Designing a nanobody against dynein light chain roadblock

The target is dynein light chain roadblock, with the sequence: MADVEETLKRIQSQKGVQGIIIVNSEGIPIKSTMDNATTAQYAGLMHQLVMKARSSVRDIDPQNDLTFLRVRCKKNEIMIAPDKDYILVVIQQPSD

The starting binder is a nanobody, with the sequence: EVQLQASGGGLVQPGGSLRLSCAASGIDVSSSFNSWYRQAPGKQREVVATITTSGNPMYQDSVEGRFTISRDMAKNTVYLQMNSLKPEDTAVYFCNAIDPSSDFESYWGQGTQVTVSS

The predicted pose of the binder on its target:
């Protein structure tokens, strides 16, 4: 209990989360430049998000396909690209 | 042995252009994830551009429309064409490759300095 709350506190206090995660077709991270907790959180959520985005693009126009998704957040920017059997997730601070 | 040789940095005026090159040996850029990172003094290293194994580019918002990542398969080289350069683009630039065929090993080139000053 205390360990979980302390872990979340460390994640929340980190300045700008940056890195690259490669995720397989099942949503499992296979390579990451970030810590395990952050990697697990981003991989699962971003896999779900990109799958929905792909289906939405195809539902609007079946001749189309998602190549790139950018999510701009208050603290960072998340860039997601499907790539064959992988999903590339890039996280970084917004430039200013 | 895998080697990435970054080059092409230099001093340029605002609005100018530079082309960075990352010559690879020991891996095939056509089947790798290739990225350019940069690190300004006192700042964290950040991803500037990435090209997927399928050849789809991704860019940091601040450089989109100004920078272009590309690959030359014949020369086994990754490029970063940097146009309309600004003082905030001043940094050491590093190329990176992640090779799925080598259990997603990550490889880094030496840095090349880019300085944009008036």
């Amino acid at each position: 209990m205390a360990d979980v709350e302390e872990t979340l506190k460390r994640i929340q206090s980190q300045k700008g989360v940056q890195g690259i995660i490669i995720v397989n077709s099942e949503g499992i991270p296979i390579k990451s430049t970030m810590d395990n907790a952050t990697t697990a959180q981003y991989a699962g959520l971003m896999h779900q998000l990109v799958m929905k985005a792909r289906s939405s693009v195809r539902d609007i126009d079946p001749q189309n396909d998602l190549t790139f998704l950018r999510v701009r957040c208050k603290k960072n920017e998340i860039m997601i690209a499907p790539d064959k059997d992988y999903i590339l997730v890039v996280i970084q601070q917004p430039s200013d | 042995e895998v080697q990435l040789q970054a080059s092409g940095g230099g001093l340029v005026q605002p609005g100018g252009s530079l082309r960075l090159s990352c010559a690879a040996s020991g891996i095939d850029v056509s089947s790798s994830f290739n990225s350019w990172y940069r690190q300004a003094p006192g700042k964290q290293r950040e991803v500037v551009a990435t090209i997927t194994t399928s050849g789809n580019p991704m860019y940091q918002d601040s450089v989109e429309g100004r920078f272009t990542i590309s690959r030359d398969m014949a020369k086994n080289t990754v490029y970063l064409q940097m146009n309309s350069l600004k003082p905030e683009d001043t940094a050491v630039y590093f190329c990176n490759a992640i090779d799925p065929s080598s259990d997603f090993e990550s490889y880094w080139g030496q840095g090349t300095q880019v300085t944009v000053s008036s």

The site lies mostly on the target's strands, where hydrophobic residues such as I20, I22, I30, L88 and V90 occur alongside Y86 and the charged K31, R70 and D83. Numbering runs sequentially along each chain and follows no antibody scheme. All structures and effects on binding here are computed rather than measured. Each round edits the incumbent, meaning the best binder so far. The first incumbent is the starting nanobody, which has no reliably predicted position on the target.

Round 1 tries I98A in CDR3, and the binder ends up with weaker predicted binding. The edit trims a branched side chain to a methyl group, but neither version docks convincingly, so no contact explains the loss.

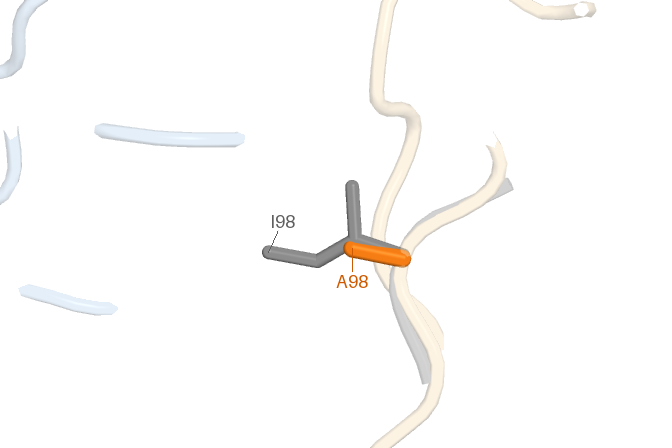
Binder edit I98A, with the old side chain gray and the new one orange; target residues, blue elsewhere, are too distant to draw. Dashes in these pictures mark polar contacts in a single prediction; the text counts only contacts that most of the models share.

Round 2 enters S35V+T52V+S54E+F104L; relative to the incumbent, predicted binding deteriorates. The edits span all three CDRs, and with placement still uncertain, none can be singled out.

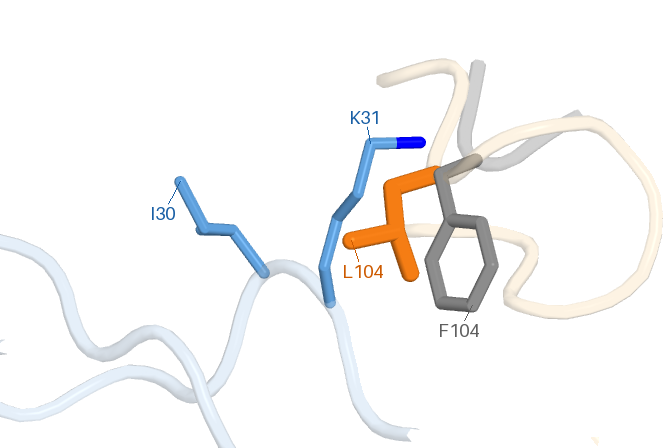
Binder edit F104L, with target I30 and K31.

The takeaway for T53Q, in round 3, is that modelled binding deteriorates. A longer polar side chain in CDR2 brings no dependable pose, leaving the cause unclear.

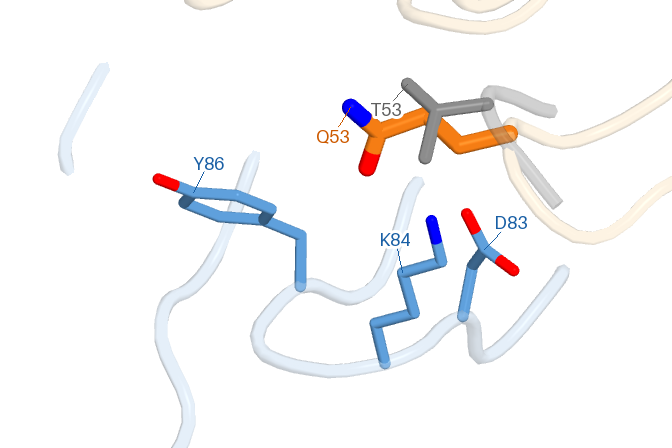
Binder edit T53Q, with target D83, K84 and Y86.

For the round 4 variant, F33W+N56S+M58F+P100F, binding is expected to weaken. Aromatic rings often suit hydrophobic surfaces, but this set does not settle the nanobody onto the target.

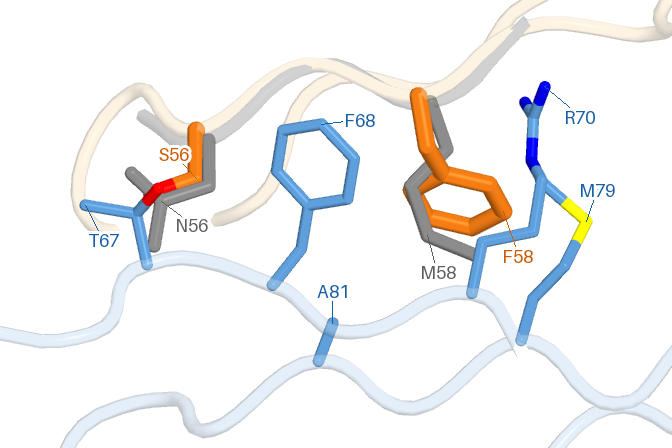
Binder edits M58F and N56S, with target T67, F68, R70, M79 and A81.

When round 5 introduces F33L+F104L, predicted binding is weakened. A ring in CDR1 and another in CDR3 give way to leucine, again without a trustworthy interface to interpret.

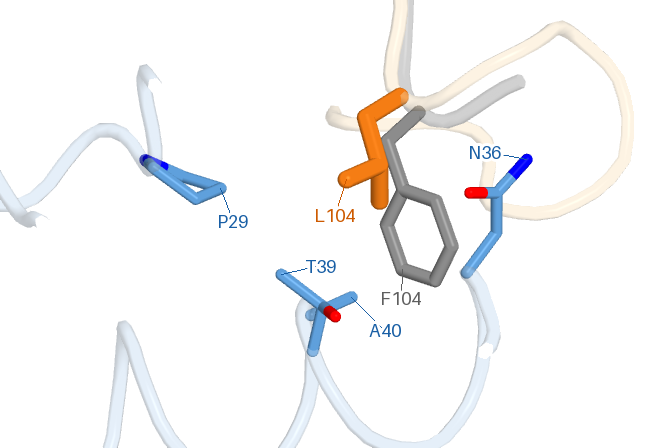
Binder edit F104L, with target P29, N36, T39 and A40.

As for T52H+S54N+I98P+F104W, in round 6, the binder is predicted to bind worse. These changes to CDR2 and CDR3 leave the docking unresolved, and the starting sequence remains the incumbent.

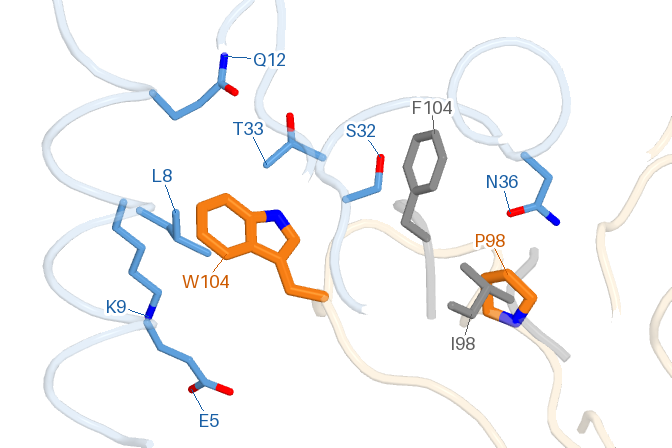
Binder edits F104W and I98P, with target residues including L8, K9, Q12 and S32.

Round 7 enters P100K in CDR3; relative to the incumbent, predicted binding improves greatly. The nanobody now takes a well-defined pose, with its K100 lying against target Y86. Lysine offers a hydrocarbon stem that can rest on a ring and a positive tip that may suit the nearby target D83. Removing proline could also free the loop to take a better shape, and this edit cannot separate those explanations. P100K is carried forward.

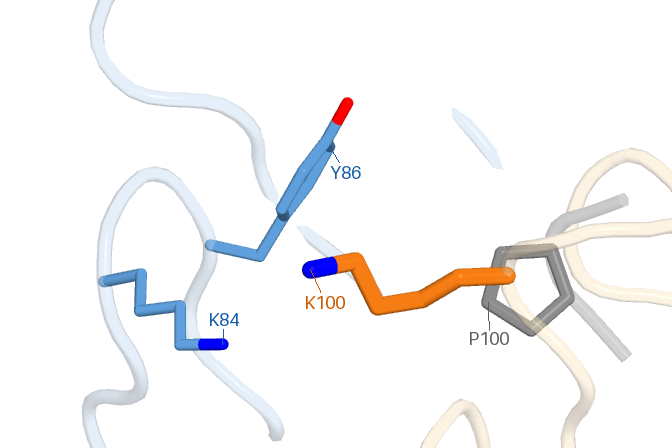
Binder edit P100K, with target K84 and Y86.

The takeaway for F33P+T53I+I98D+F104Y, in round 8, is that predicted binding deteriorates sharply, and the defined pose is lost. In the incumbent, binder F33 rests on target I22, D83 and L88, while binder T53 hydrogen bonds to target D83. Binder I98 touches target I22, and binder F104 covers target I22, I30, K31 and Y86. The edits remove a ring, take a hydroxyl away from an aspartate, and add charge and polarity beside a hydrophobic patch. Any of these could hurt, and none is kept.

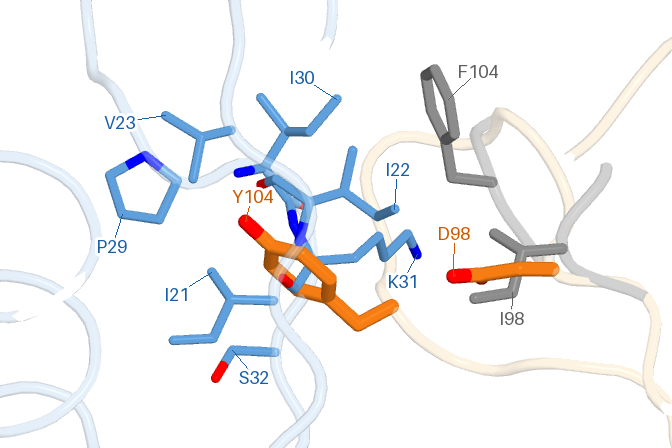
Binder edits F104Y and I98D overlaid on the incumbent's pose, with target residues including I22, I30 and K31.

For the round 9 variant, T52V in CDR2, binding is expected to improve. Both side chains sit against target D83, and they are nearly the same shape, with a methyl replacing a hydroxyl. This suggests that the position is better served by nonpolar packing. Elsewhere, binder N56 gains contact with target T67, while binder I98 leaves target I22 and binder E105 loses its salt bridge to target K31, so the benefit may not be purely local. T52V joins the incumbent.

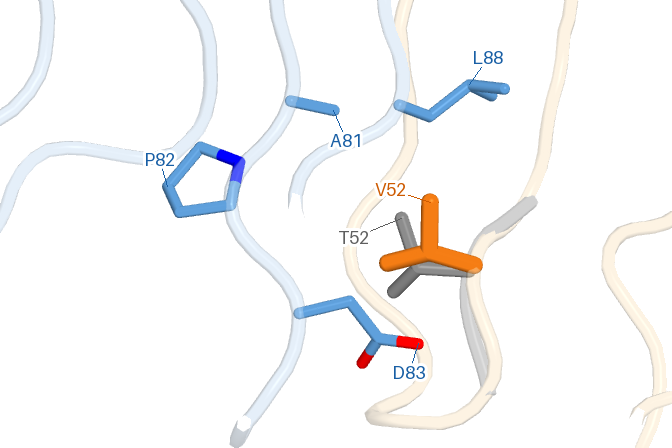
Binder edit T52V, with target A81, P82, D83 and L88.

When round 10 introduces F33V, predicted binding is greatly weakened. The CDR1 phenylalanine reaches target I22 and D83, whereas valine meets only target Y86. A short, branched side chain presumably cannot span the space that the ring fills. The salt bridge from binder E105 to target K31 returns without rescuing the variant, and the binder keeps F33.

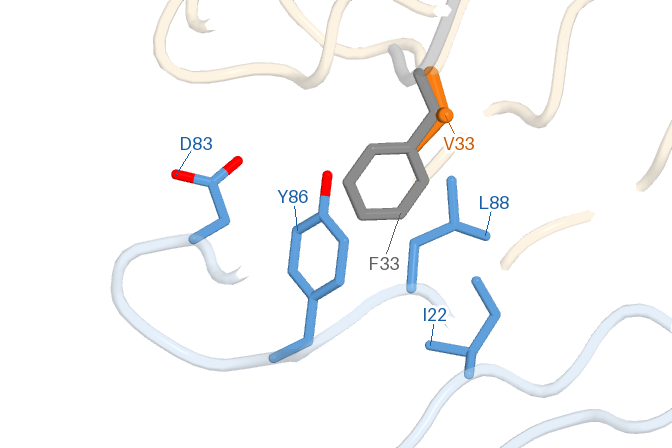
Binder edit F33V, with target I22, D83, Y86 and L88.

As for S31D+V52G+D99N+K100L, in round 11, the binder ends up with far worse predicted binding. Binder positions 31 and 99 have no consistent target contact before or after. At binder positions 52 and 100, packing against target D83 and Y86, respectively, dwindles to a graze, although binder I98 regains target I22. The two loosened contacts are plausible causes, but the combined edits prevent a firm assignment. The incumbent stands.

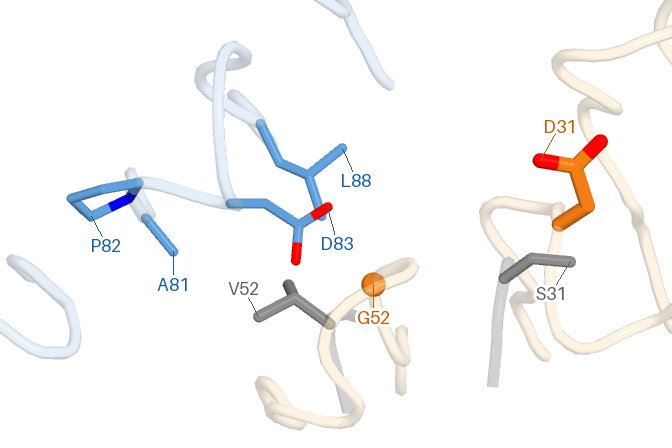
Binder edits V52G and S31D, with target A81, P82, D83 and L88.

Round 12 enters S54L in CDR2; relative to the incumbent, modelled binding deteriorates severely. Binder S54 hydrogen bonds to target D83 through both backbone and side chain, and with leucine there the nanobody can no longer be placed reliably. Leucine has no hydroxyl to offer the carboxylate, and its bulk may also keep the backbone from approaching. Serine stays.

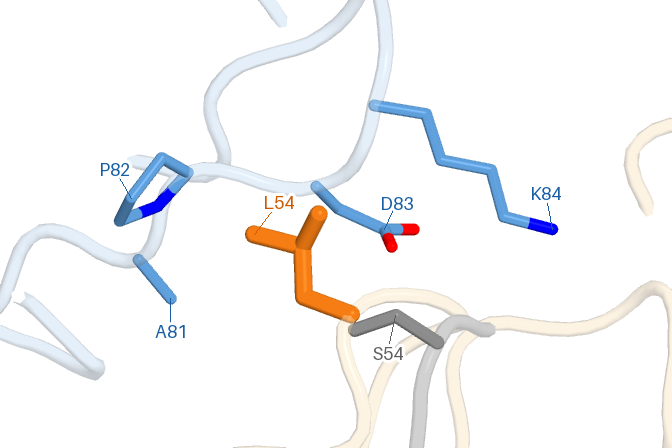
Binder edit S54L overlaid on the incumbent's pose, with target A81, P82, D83 and K84.

The takeaway for F104G, in round 13, is a large fall in predicted binding. The CDR3 ring lies across target I22, I30, K31 and Y86, while glycine only brushes target K31. The likely cost is the loss of a broad hydrophobic contact, perhaps compounded by a floppier loop. The edit is dropped.

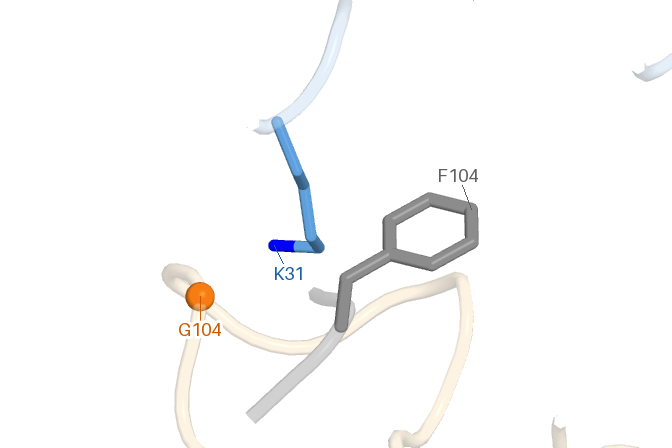
Binder edit F104G, with target K31.

For the round 14 variant, F33Y+P57I+Y59I+F104W, binding is expected to improve. Binder Y33 keeps the ring contacts with target I22 and D83, adds target L88, and forms a hydrogen bond to that same aspartate. Binder W104 covers the residues that phenylalanine did and adds a backbone hydrogen bond to target K31. The CDR2 edits change less: binder position 57 goes from skimming target F68 to skimming target T67 and F68, and binder position 59 keeps its backbone hydrogen bond to target R70, which needs no particular side chain.

Elsewhere, binder Q44, V47 and V52 gain contacts with target Q14, V17 and L88, respectively, while binder D61 loses a salt bridge to target R70. The two aromatic edits offer an appealing explanation, but neither is tested alone. All four edits pass into the incumbent.

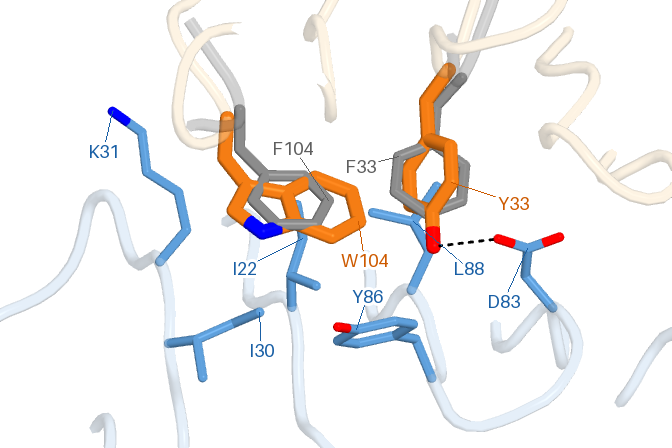
Binder edits F104W and F33Y, with target I22, I30, K31, D83, Y86 and L88.

When round 15 introduces Y33L, predicted binding is much weakened. Leucine touches target Y86 and L88 but gives up target I22 and D83, hydrogen bond included. Binder Q44 and S54 also lose their packing against target Q14 and D83. Together with F33V, this suggests that hydrophobicity alone is insufficient here and that the reach and flat shape of a ring matter. Tyrosine stays.

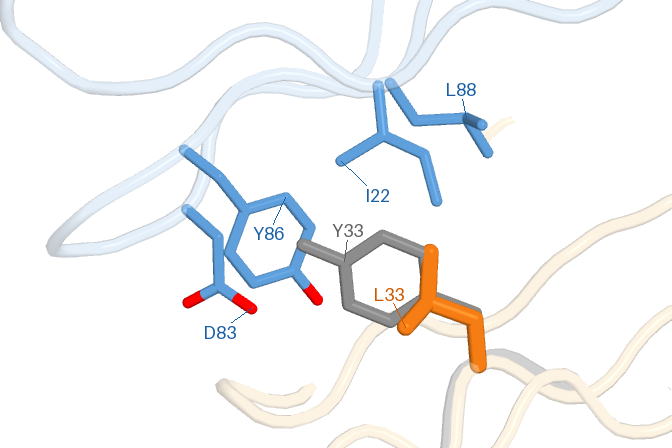
Binder edit Y33L, with target I22, D83, Y86 and L88.

As for I98Y, in round 16, the binder is predicted to bind about as well as before. Isoleucine touches target I22 in the current incumbent, and tyrosine extends that contact to target I20 and K31. The contacts do not reveal why this brings no gain, a reminder that a wider footprint need not be a better one. The incumbent keeps I98.

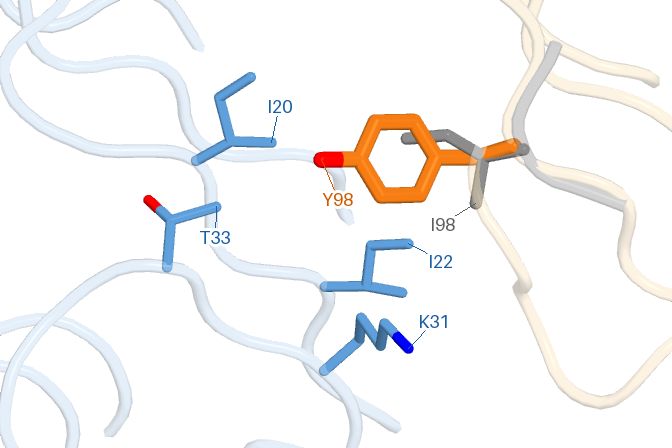
Binder edit I98Y, with target I20, I22, K31 and T33.

Round 17 enters V52A; relative to the incumbent, computed binding deteriorates steeply. Alanine still meets target D83 but no longer reaches target L88. Binder Y33 trades its hydrogen bond to target D83 for bonds to the backbone of target A81 and Y86. Binder V47 and S54 lose packing against target V17 and D83, though binder D61 regains its salt bridge to target R70. Valine appears to fill a space that keeps its neighbours well seated, and it is retained.

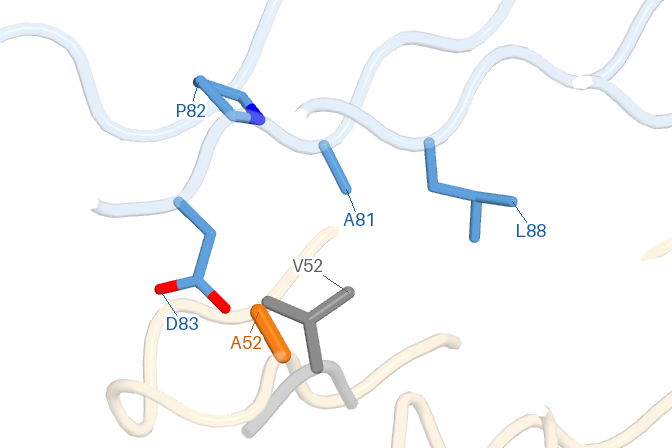
Binder edit V52A, with target A81, P82, D83 and L88.

The takeaway for T50V+T53S, in round 18, is that predicted binding improves. Both edits lie in CDR2. Binder position 50 rests on target L88 before and after, and valine plausibly makes a better partner for that leucine. Binder S53 keeps a side-chain hydrogen bond to target D83, although the backbone bond made by threonine is gone. The edits' separate contributions are unknown, and both are carried forward.

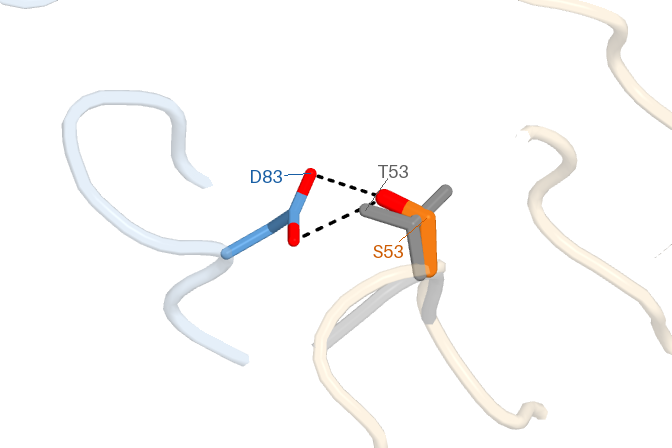
Binder edit T53S, with target D83.

The best design overall is therefore F33Y+T50V+T52V+T53S+P57I+Y59I+P100K+F104W. It has a confidently modelled interface and is predicted to bind far better than the start.

Its sequence is: EVQLQASGGGLVQPGGSLRLSCAASGIDVSSSYNSWYRQAPGKQREVVAVIVSSGNIMIQDSVEGRFTISRDMAKNTVYLQMNSLKPEDTAVYFCNAIDKSSDWESYWGQGTQVTVSS

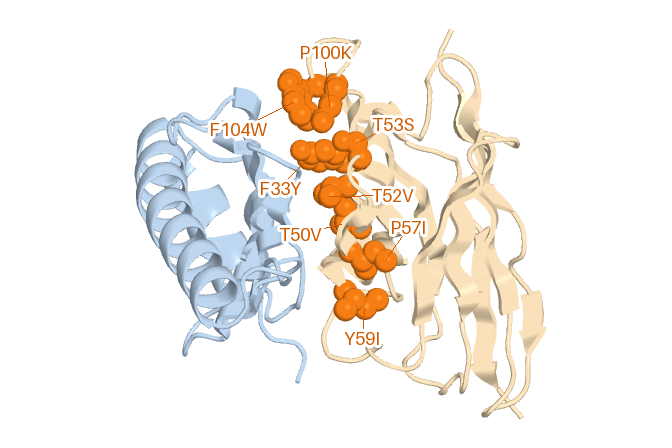
The whole final complex, with the target pale blue, the binder pale orange and the side chains that differ from the start as orange spheres.

For this target, the predictions favor aromatic side chains at binder positions 33 and 104. Tyrosine at the first spans target I22, D83 and L88, and tryptophan at the second covers target I22, I30, K31 and Y86. Beside target L88 they favor valine at binder position 52 and, less certainly, at 50. Around target D83 they favor polar partners: hydroxyls from binder Y33, S53 and S54, and the positive charge of binder K100, which in the final design forms a salt bridge to that aspartate while resting on target Y86.

Other residues broaden the modelled interface, though their preferences are not tested individually. Binder M58 lies against target F68, M79, I80, A81, L88 and V90. In the binder's framework, Y37 and V47 meet target V17, while D61 and E64 form salt bridges with target R72 and R70, respectively.

The predictions argue against replacing the ring at binder position 33 with an aliphatic side chain, stripping the side chain from 104, shrinking 52, putting a bulky hydrophobic residue at 54, or leaving proline at 100, and they show no benefit from tyrosine at 98. What they favor overall is a binder that covers the target's hydrophobic strands with rings and valines while surrounding target D83 with hydrogen bond donors and a positive charge.